Reshaping a nanobody against the CARD-like caspase of Singapore grouper iridovirus

The nanobody covers a mostly helical patch on the CARD-like caspase of Singapore grouper iridovirus. This surface combines nonpolar side chains, loops with exposed backbone, and several charged residues.

The target's sequence is: MYTSNCMLKRRRTFIERSSESTVVGIIKRMQEIGVINRGEACEIMECNPTRADKARRIIDSVRKKGNCACTVFVREIMTMDQELAVLMELE

The starting nanobody's sequence is: QVQLQESGGGLVQAGGSLRLSCAASGGTSRVKVYGWFRQAPGKEREFVAASIVAIGVTYYADSVRGRFTISRDNAKNTVYLEMNSLKPEDTAVYYCAASRDYLDDIGDPDGYAFWGQGTQVTVSS

Co-folded model of the target and the binder:
Amino acid sequence: MYTSNCMLKRRRTFIERSSESTVVGIIKRMQEIGVINRGEACEIMECNPTRADKARRIIDSVRKKGNCACTVFVREIMTMDQELAVLMELE
Amino acid sequence: QVQLQESGGGLVQAGGSLRLSCAASGGTSRVKVYGWFRQAPGKEREFVAASIVAIGVTYYADSVRGRFTISRDNAKNTVYLEMNSLKPEDTAVYYCAASRDYLDDIGDPDGYAFWGQGTQVTVSS
């Protein structure tokens, strides 16, 4: 189980090392499975012009939604981008 | 709202096996987590197992890990608990639970908004 605190420790690596395709993909996925709603996803995509801003916004949104949401986020990263998962030290 | 109905409980000898079913209806597309809990007389409701629907990841209480398996049939909207190597201390009323929210603590019964009426499991020595 990945906690909000575990995500906080990995926050910088996610923001600095994630690709645009992974950031956009994870935002879309988090909306699809209901971690964030459509309004939240739209806000992240439209009001945050850079990859890094989108990355910052999505990880902070997930971290505030609780430990189950954090676990879902981590598992989806591990599926979507194994290289990033290694850099973030996810298991 | 989400309605849950357990079945499959009964009397079984120690070392035996039993499969519980939980039929779910009423807006189940929004359920994020299904859980199984149990309560023995005079004790608090105890976490047994849970599954995060979107990703299929499962969690187990230490006391049942390796003996119990939670699974789900999406087509039937049914959650299962397969119980093997049953022990007398597994004797309890087993409850199915559901949450429409991603939970902070998947093992905390207070996080689950929807509950079944329970099914009795009795394991004789």
């Amino acid at each position: 189980m990945y906690t909000s605190n575990c995500m906080l420790k990995r926050r910088r690596t996610f923001i600095e090392r994630s690709s645009e395709s992974t950031v956009v993909g994870i935002i879309k996925r988090m909306q699809e499975i209901g971690v964030i709603n459509r309004g939240e996803a739209c806000e992240i995509m439209e009001c945050n012009p850079t990859r890094a801003d989108k990355a910052r916004r999505i990880i902070d949104s997930v971290r505030k939604k609780g430990n189950c949401a954090c676990t879902v986020f981590v598992r989806e990263i591990m599926t979507m981008d194994q290289e990033l998962a290694v850099l973030m030290e996810l298991e | 709202q989400v309605q849950l109905q357990e079945s499959g409980g009964g009397l079984v000898q120690a070392g035996g096996s039993l499969r519980l079913s939980c039929a779910a209806s009423g807006g189940t597309s929004r359920v994020k987590v299904y859980g199984w809990f149990r309560q023995a007389p005079g004790k608090e409701r105890e976490f047994v197992a849970a599954s995060i629907v979107a990703i299929g990841v499962t969690y187990y209480a230490d006391s049942v890990r390796g003996r119990f398996t939670i699974s789900r049939d999406n087509a039937k909207n049914t959650v299962y608990l397969e119980m093997n190597s049953l022990k007398p201390e597994d004797t309890a009323v087993y409850y199915c639970a559901a949450s429409r929210d991603y939970l902070d603590d998947i093992g905390d019964p207070d996080g689950y908004a929807f509950w079944g009426q329970g099914t009795q499991v009795t394991v004789s020595s």

All structures and binding effects here are computed, not measured. Residues are numbered sequentially along each chain, without an antibody numbering scheme. Each mutant is made from the best design so far, called the baseline, and compared with it. Replacements are carried forward only when the mutant improves on that baseline.

The first mutant has glutamate in place of Ala54 in CDR2 and threonine in place of Asp104 in CDR3, and it is predicted to bind more weakly. Glu54 keeps alanine's contact with target Ile33 and adds a salt bridge to target Arg29, but Thr104 only grazes target Asn67, to which aspartate is hydrogen bonded. That loss may outweigh the salt bridge and new hydrogen bonds elsewhere, though neither replacement is tested alone.

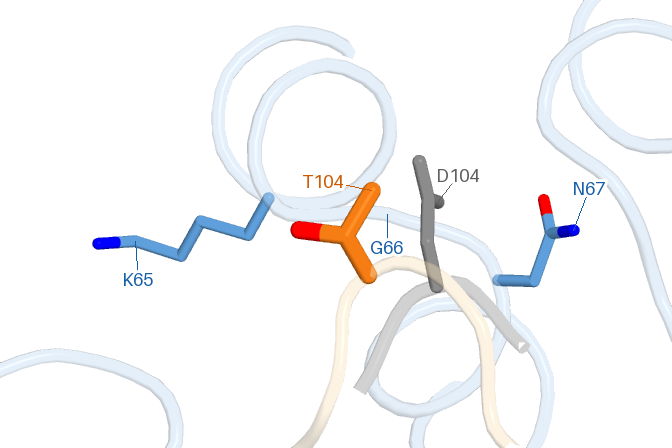
Threonine in place of Asp104 near target Lys65, Gly66 and Asn67, with the old side chain gray, the new one orange and target residues blue. Throughout, dashed lines are the polar contacts of just the one model drawn; the discussion ignores those that don't recur across predictions.

With glycine in place of Ala54, predicted binding is far weaker. Alanine's methyl group rests against target Ile33, whereas the mutant cannot be placed reliably on the target. Glycine may both remove that contact and loosen CDR2.

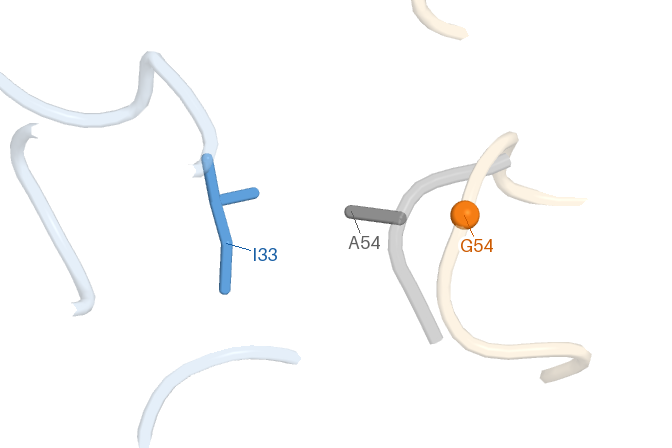
Glycine in place of Ala54, with target Ile33.

Leucine in place of Ile55, also in CDR2, gives weaker predicted binding. Isoleucine lies against Val72, Arg75 and Glu76 on a target helix, and leucine loses the contact with Val72. The two side chains are the same size, so the point at which they branch probably matters.

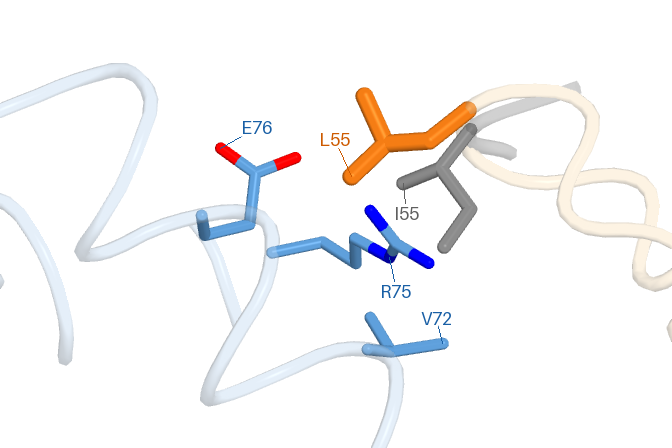
Leucine in place of Ile55, beside target Val72, Arg75 and Glu76.

Glutamate in place of Asp104 leaves predicted binding about the same. Aspartate's hydrogen bonds with target Asn67 give way to one between the two backbones. The longer acid keeps both the charge and a link to Asn67, which may be enough.

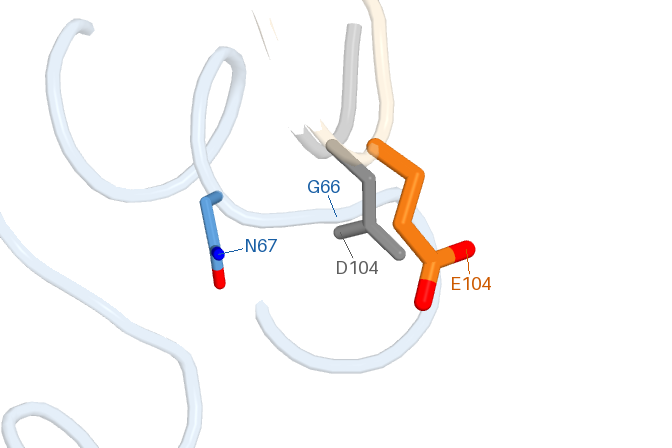
Glutamate in place of Asp104, near target Gly66 and Asn67.

A mutant with serine in place of Val57 in CDR2 and arginine in place of Leu103 in CDR3 is predicted to bind about as tightly as the baseline. Valine leans on target Arg75, which serine hardly reaches. Arg103 lacks leucine's backbone hydrogen bond with target Cys68 and merely brushes the residues just before it. The contacts do not explain why these losses cost so little.

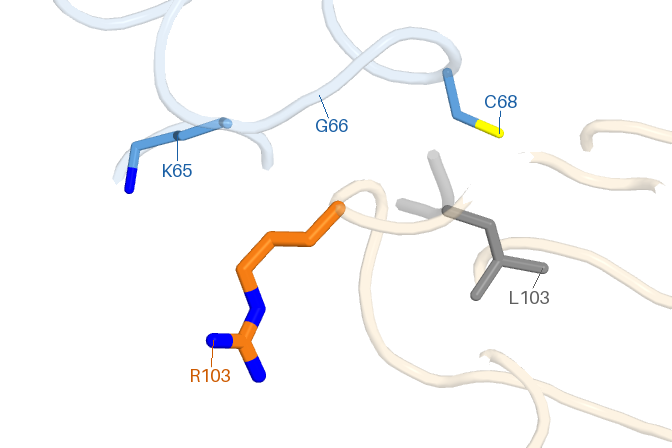
Arginine in place of Leu103, with target Lys65, Gly66 and Cys68.

Valine in place of Ile55 and phenylalanine in place of Tyr59, both in CDR2, make predicted binding stronger. Val55 still touches target Val72, Arg75 and Glu76, and Phe59 meets target Met1 as tyrosine does. Each side chain is trimmed but keeps its basic shape, and the unchanged contacts do not reveal which helps or why. Both replacements enter the baseline.

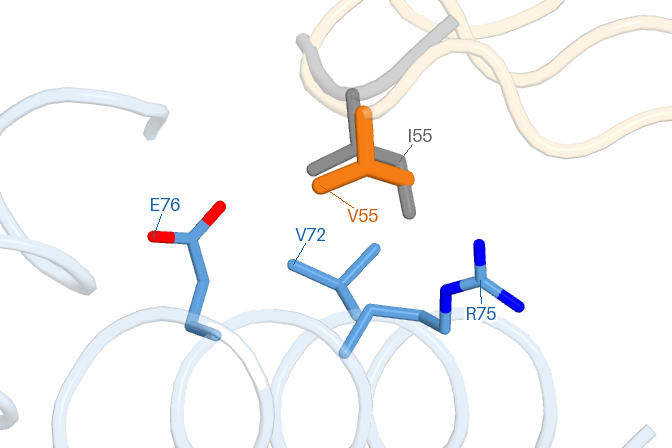
Valine in place of Ile55, beside target Val72, Arg75 and Glu76.

With glycine in place of Val55, the nanobody is predicted to bind far more weakly. No dependable bound arrangement emerges. Glycine has no side chain to lay against target Val72, Arg75 and Glu76, so valine's packing there probably helps anchor the loop.

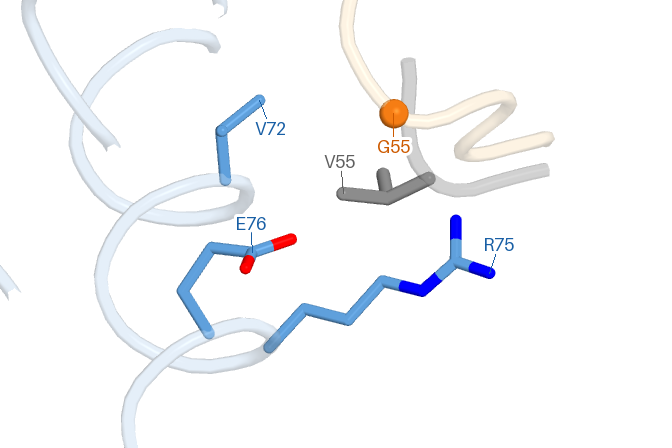
Glycine in place of Val55, with target Val72, Arg75 and Glu76.

Threonine in place of Val55, combined with phenylalanine in place of Tyr102 in CDR3, weakens predicted binding. Threonine resembles valine in shape but is polar, and it leaves valine's partners for target Ile33. Phe102 keeps the ring's packing around target Gly34, Val35, Cys68 and Val72 but has no hydroxyl to bond with the backbone of target Ile33. Binder Ile52 also loses its hold on target Cys68 and Val72. Either replacement could be responsible.

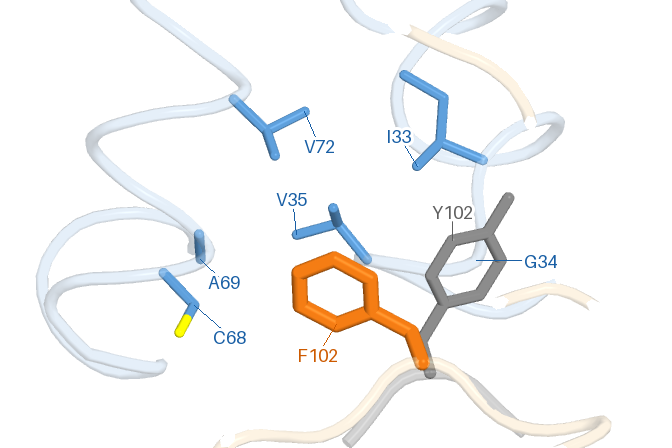
Phenylalanine in place of Tyr102 among target Ile33, Gly34, Val35, Cys68, Ala69 and Val72, with the old binder laid onto the new pose.

The mutant with isoleucine in place of Val33, in the binder's CDR1, is predicted to bind more tightly. Valine makes no lasting contact with the target, while isoleucine reaches target Cys68. Its extra carbon plausibly fills a small gap beside this nonpolar side chain. The replacement is carried forward.

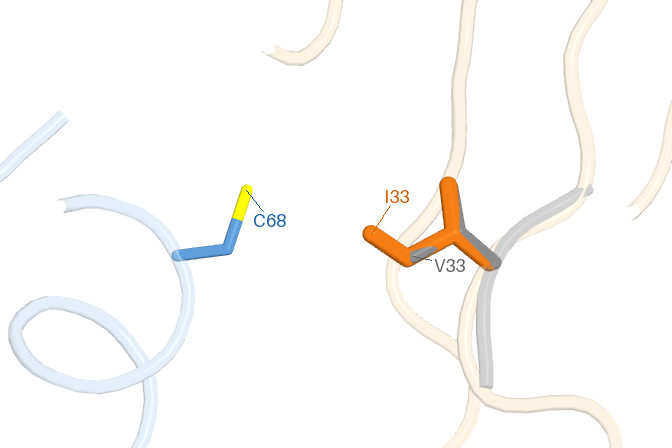
Isoleucine in place of binder Val33, with target Cys68.

Predicted binding is far weaker with tyrosine in place of Ala54 and tryptophan in place of Tyr102. Tyr54 loses alanine's contact with target Ile33 and finds no steady substitute. Trp102 hydrogen bonds to the backbone of target Gly34 instead of Ile33 and no longer covers Cys68, Ala69 or Val72. Other CDR1 and CDR2 contacts shift too, suggesting that one or both larger rings fit poorly.

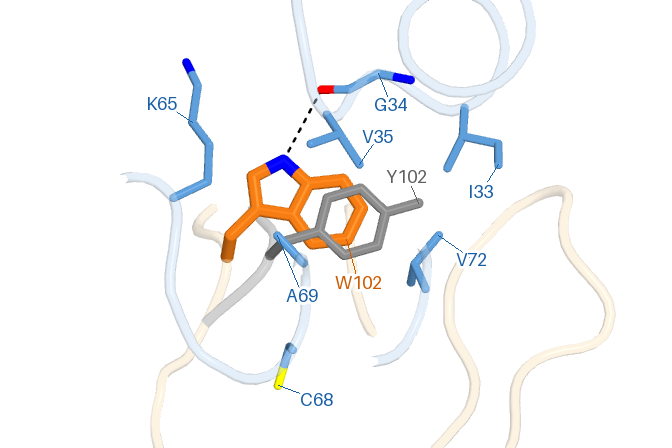
Tryptophan in place of Tyr102, with target Ile33, Gly34, Val35, Lys65, Cys68, Ala69 and Val72.

Leucine in place of Ile52 in CDR2, together with histidine in place of Tyr102, makes predicted binding much weaker. In the baseline, Ile52 sits on target Cys68, Thr71 and Val72, sharing a largely nonpolar patch with Tyr102. The mutant has no convincing placement. Altered branching or a smaller, more polar ring could each disturb that packing.

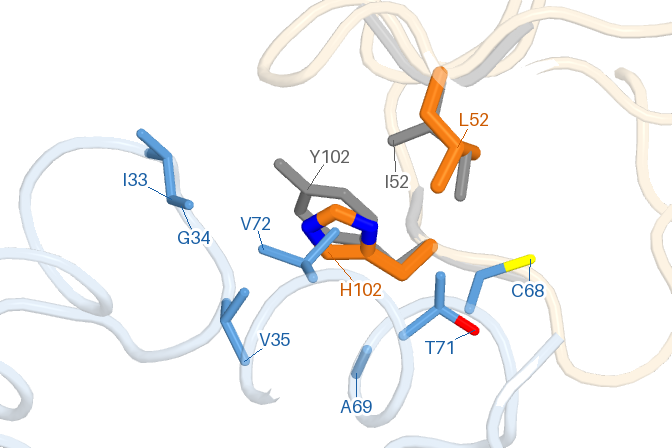
Histidine in place of Tyr102 and leucine in place of Ile52, laid onto the earlier design's pose, with target Ile33, Gly34, Val35, Cys68, Ala69, Thr71 and Val72.

Leucine in place of Val55 yields a mutant predicted to bind more weakly. As before, leucine touches target Arg75 and Glu76 but misses Val72. Valine and isoleucine both reach it, which suggests a preference for a nonpolar side chain that branches next to the backbone.

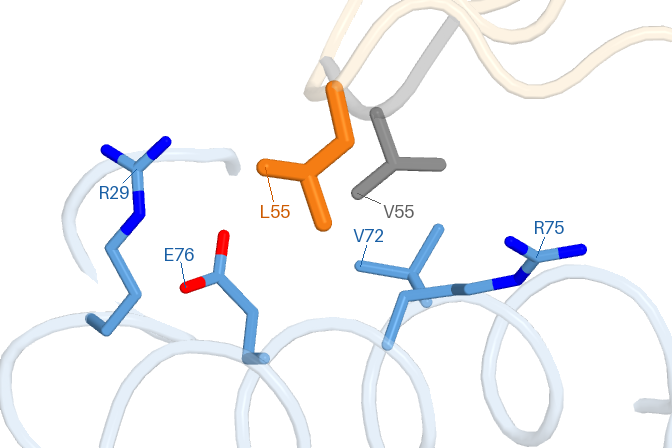
Leucine in place of Val55, with target Arg29, Val72, Arg75 and Glu76.

With aspartate in place of Val57, predicted binding is stronger. Valine rests on target Thr71 and Arg75. Aspartate gives up Thr71 but stays against Arg75 and forms a salt bridge with it. Charge pairing is the likely gain, consistent with the lack of improvement in the earlier mutant carrying neutral serine here. Asp57 joins the baseline.

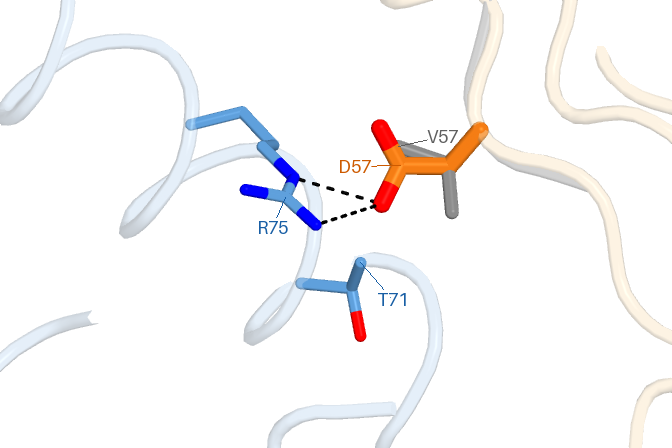
Aspartate in place of Val57, beside target Thr71 and Arg75.

Tyrosine in place of Asp104 and proline in place of Ile106, both in CDR3, give weaker predicted binding. Tyr104 lies along target Lys65 and Gly66, but a backbone link replaces aspartate's side-chain hydrogen bonds to target Asn67. Pro106 keeps isoleucine's contact with target Cys68 and loses Met1. Binder Lys32 and Ala54 also lose their packing, so the disturbance seems to spread beyond CDR3.

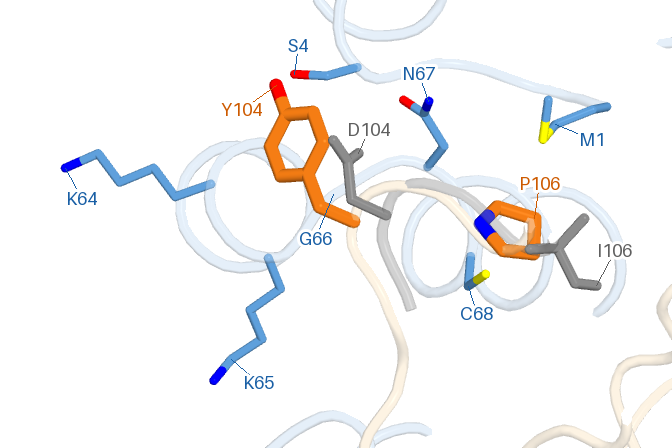
Tyrosine in place of Asp104 and proline in place of Ile106, with target Met1, Ser4, Lys64, Lys65, Gly66, Asn67 and Cys68.

With threonine in place of the binder's Ile33, the mutant is predicted to bind more weakly. The shorter, polar side chain makes no steady contact with target Cys68, and neighboring binder Lys32 comes away from target Gly34. This supports the idea that the position needs nonpolar reach.

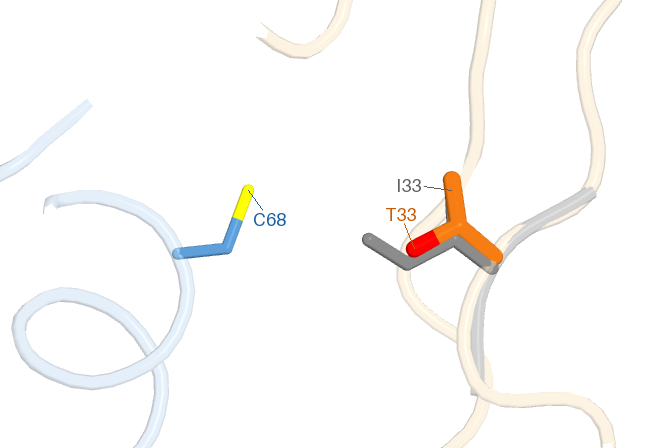
Threonine in place of binder Ile33, with target Cys68.

Isoleucine in place of Tyr102 and valine in place of Leu103 leave predicted binding far weaker. The modelled complex is too uncertain for its contacts to be read. Isoleucine lacks tyrosine's broad ring and the hydroxyl that bonds to target Ile33, while valine might distort the backbone that meets target Cys68. Their effects cannot be separated.

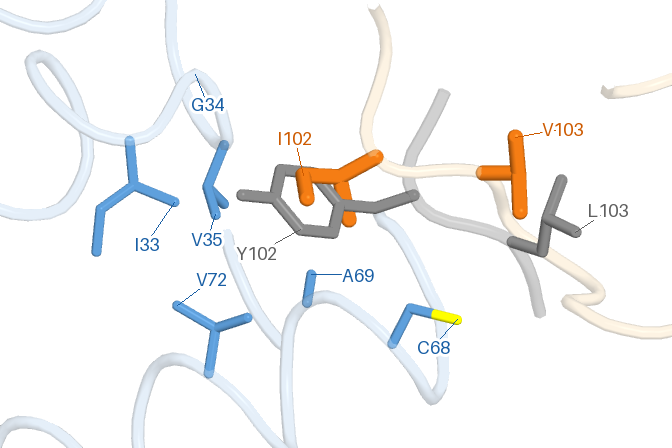
Isoleucine in place of Tyr102 and valine in place of Leu103, with target Ile33, Gly34, Val35, Cys68, Ala69 and Val72.

Tyrosine in place of Asp104, this time alone, makes predicted binding far weaker. Again it lies against target Lys65 and Gly66 and trades aspartate's side-chain hydrogen bonds with Asn67 for a backbone one. Binder Leu103 also loses its hydrogen bond with target Cys68, and binder Lys32 its contact with target Gly34. The bulky ring probably unsettles CDR3, and the milder loss with Pro106 present suggests that proline partly offsets this.

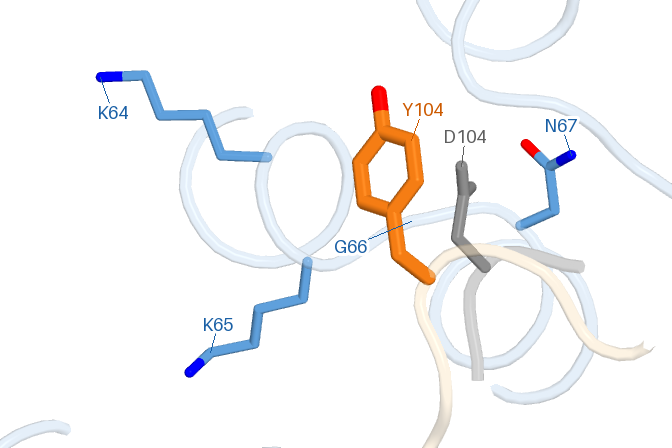
Tyrosine in place of Asp104, near target Lys64, Lys65, Gly66 and Asn67.

The best design overall has isoleucine in place of Val33, valine in place of Ile55, aspartate in place of Val57 and phenylalanine in place of Tyr59. It is predicted to bind far more tightly than the starting nanobody, and its interface is modelled with confidence.

Its sequence is: QVQLQESGGGLVQAGGSLRLSCAASGGTSRVKIYGWFRQAPGKEREFVAASIVAVGDTFYADSVRGRFTISRDNAKNTVYLEMNSLKPEDTAVYYCAASRDYLDDIGDPDGYAFWGQGTQVTVSS

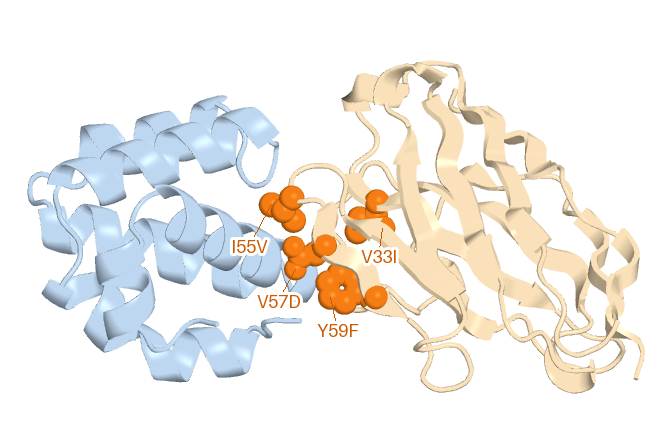
The whole final complex, with the target pale blue, the binder pale orange and the side chains that differ from the start as orange spheres.

The predictions favor a binder that closely covers the target's nonpolar patch around Cys68 and Val72. Binder Tyr102 appears central, spreading its ring over that patch while hydrogen bonding to the backbone of target Ile33. Every mutant lacking it fares worse, although each carries a second replacement. Around it, the favored binder has isoleucine at 33 and 52, a small alanine at 54 and a compact valine at 55, with Phe59 and Ile106 against target Met1.

At the polar edges, the predictions favor acidic side chains: aspartate at binder position 57 to pair with target Arg75, and aspartate at 104 to hydrogen bond with target Asn67, with glutamate tolerated there in the starting design. They argue against glycine at 54 or 55, leucine at 55, threonine at 33 and tyrosine at 104. With less certainty, they also discourage polarity at 55, bulk at 54 and any departure from tyrosine at 102.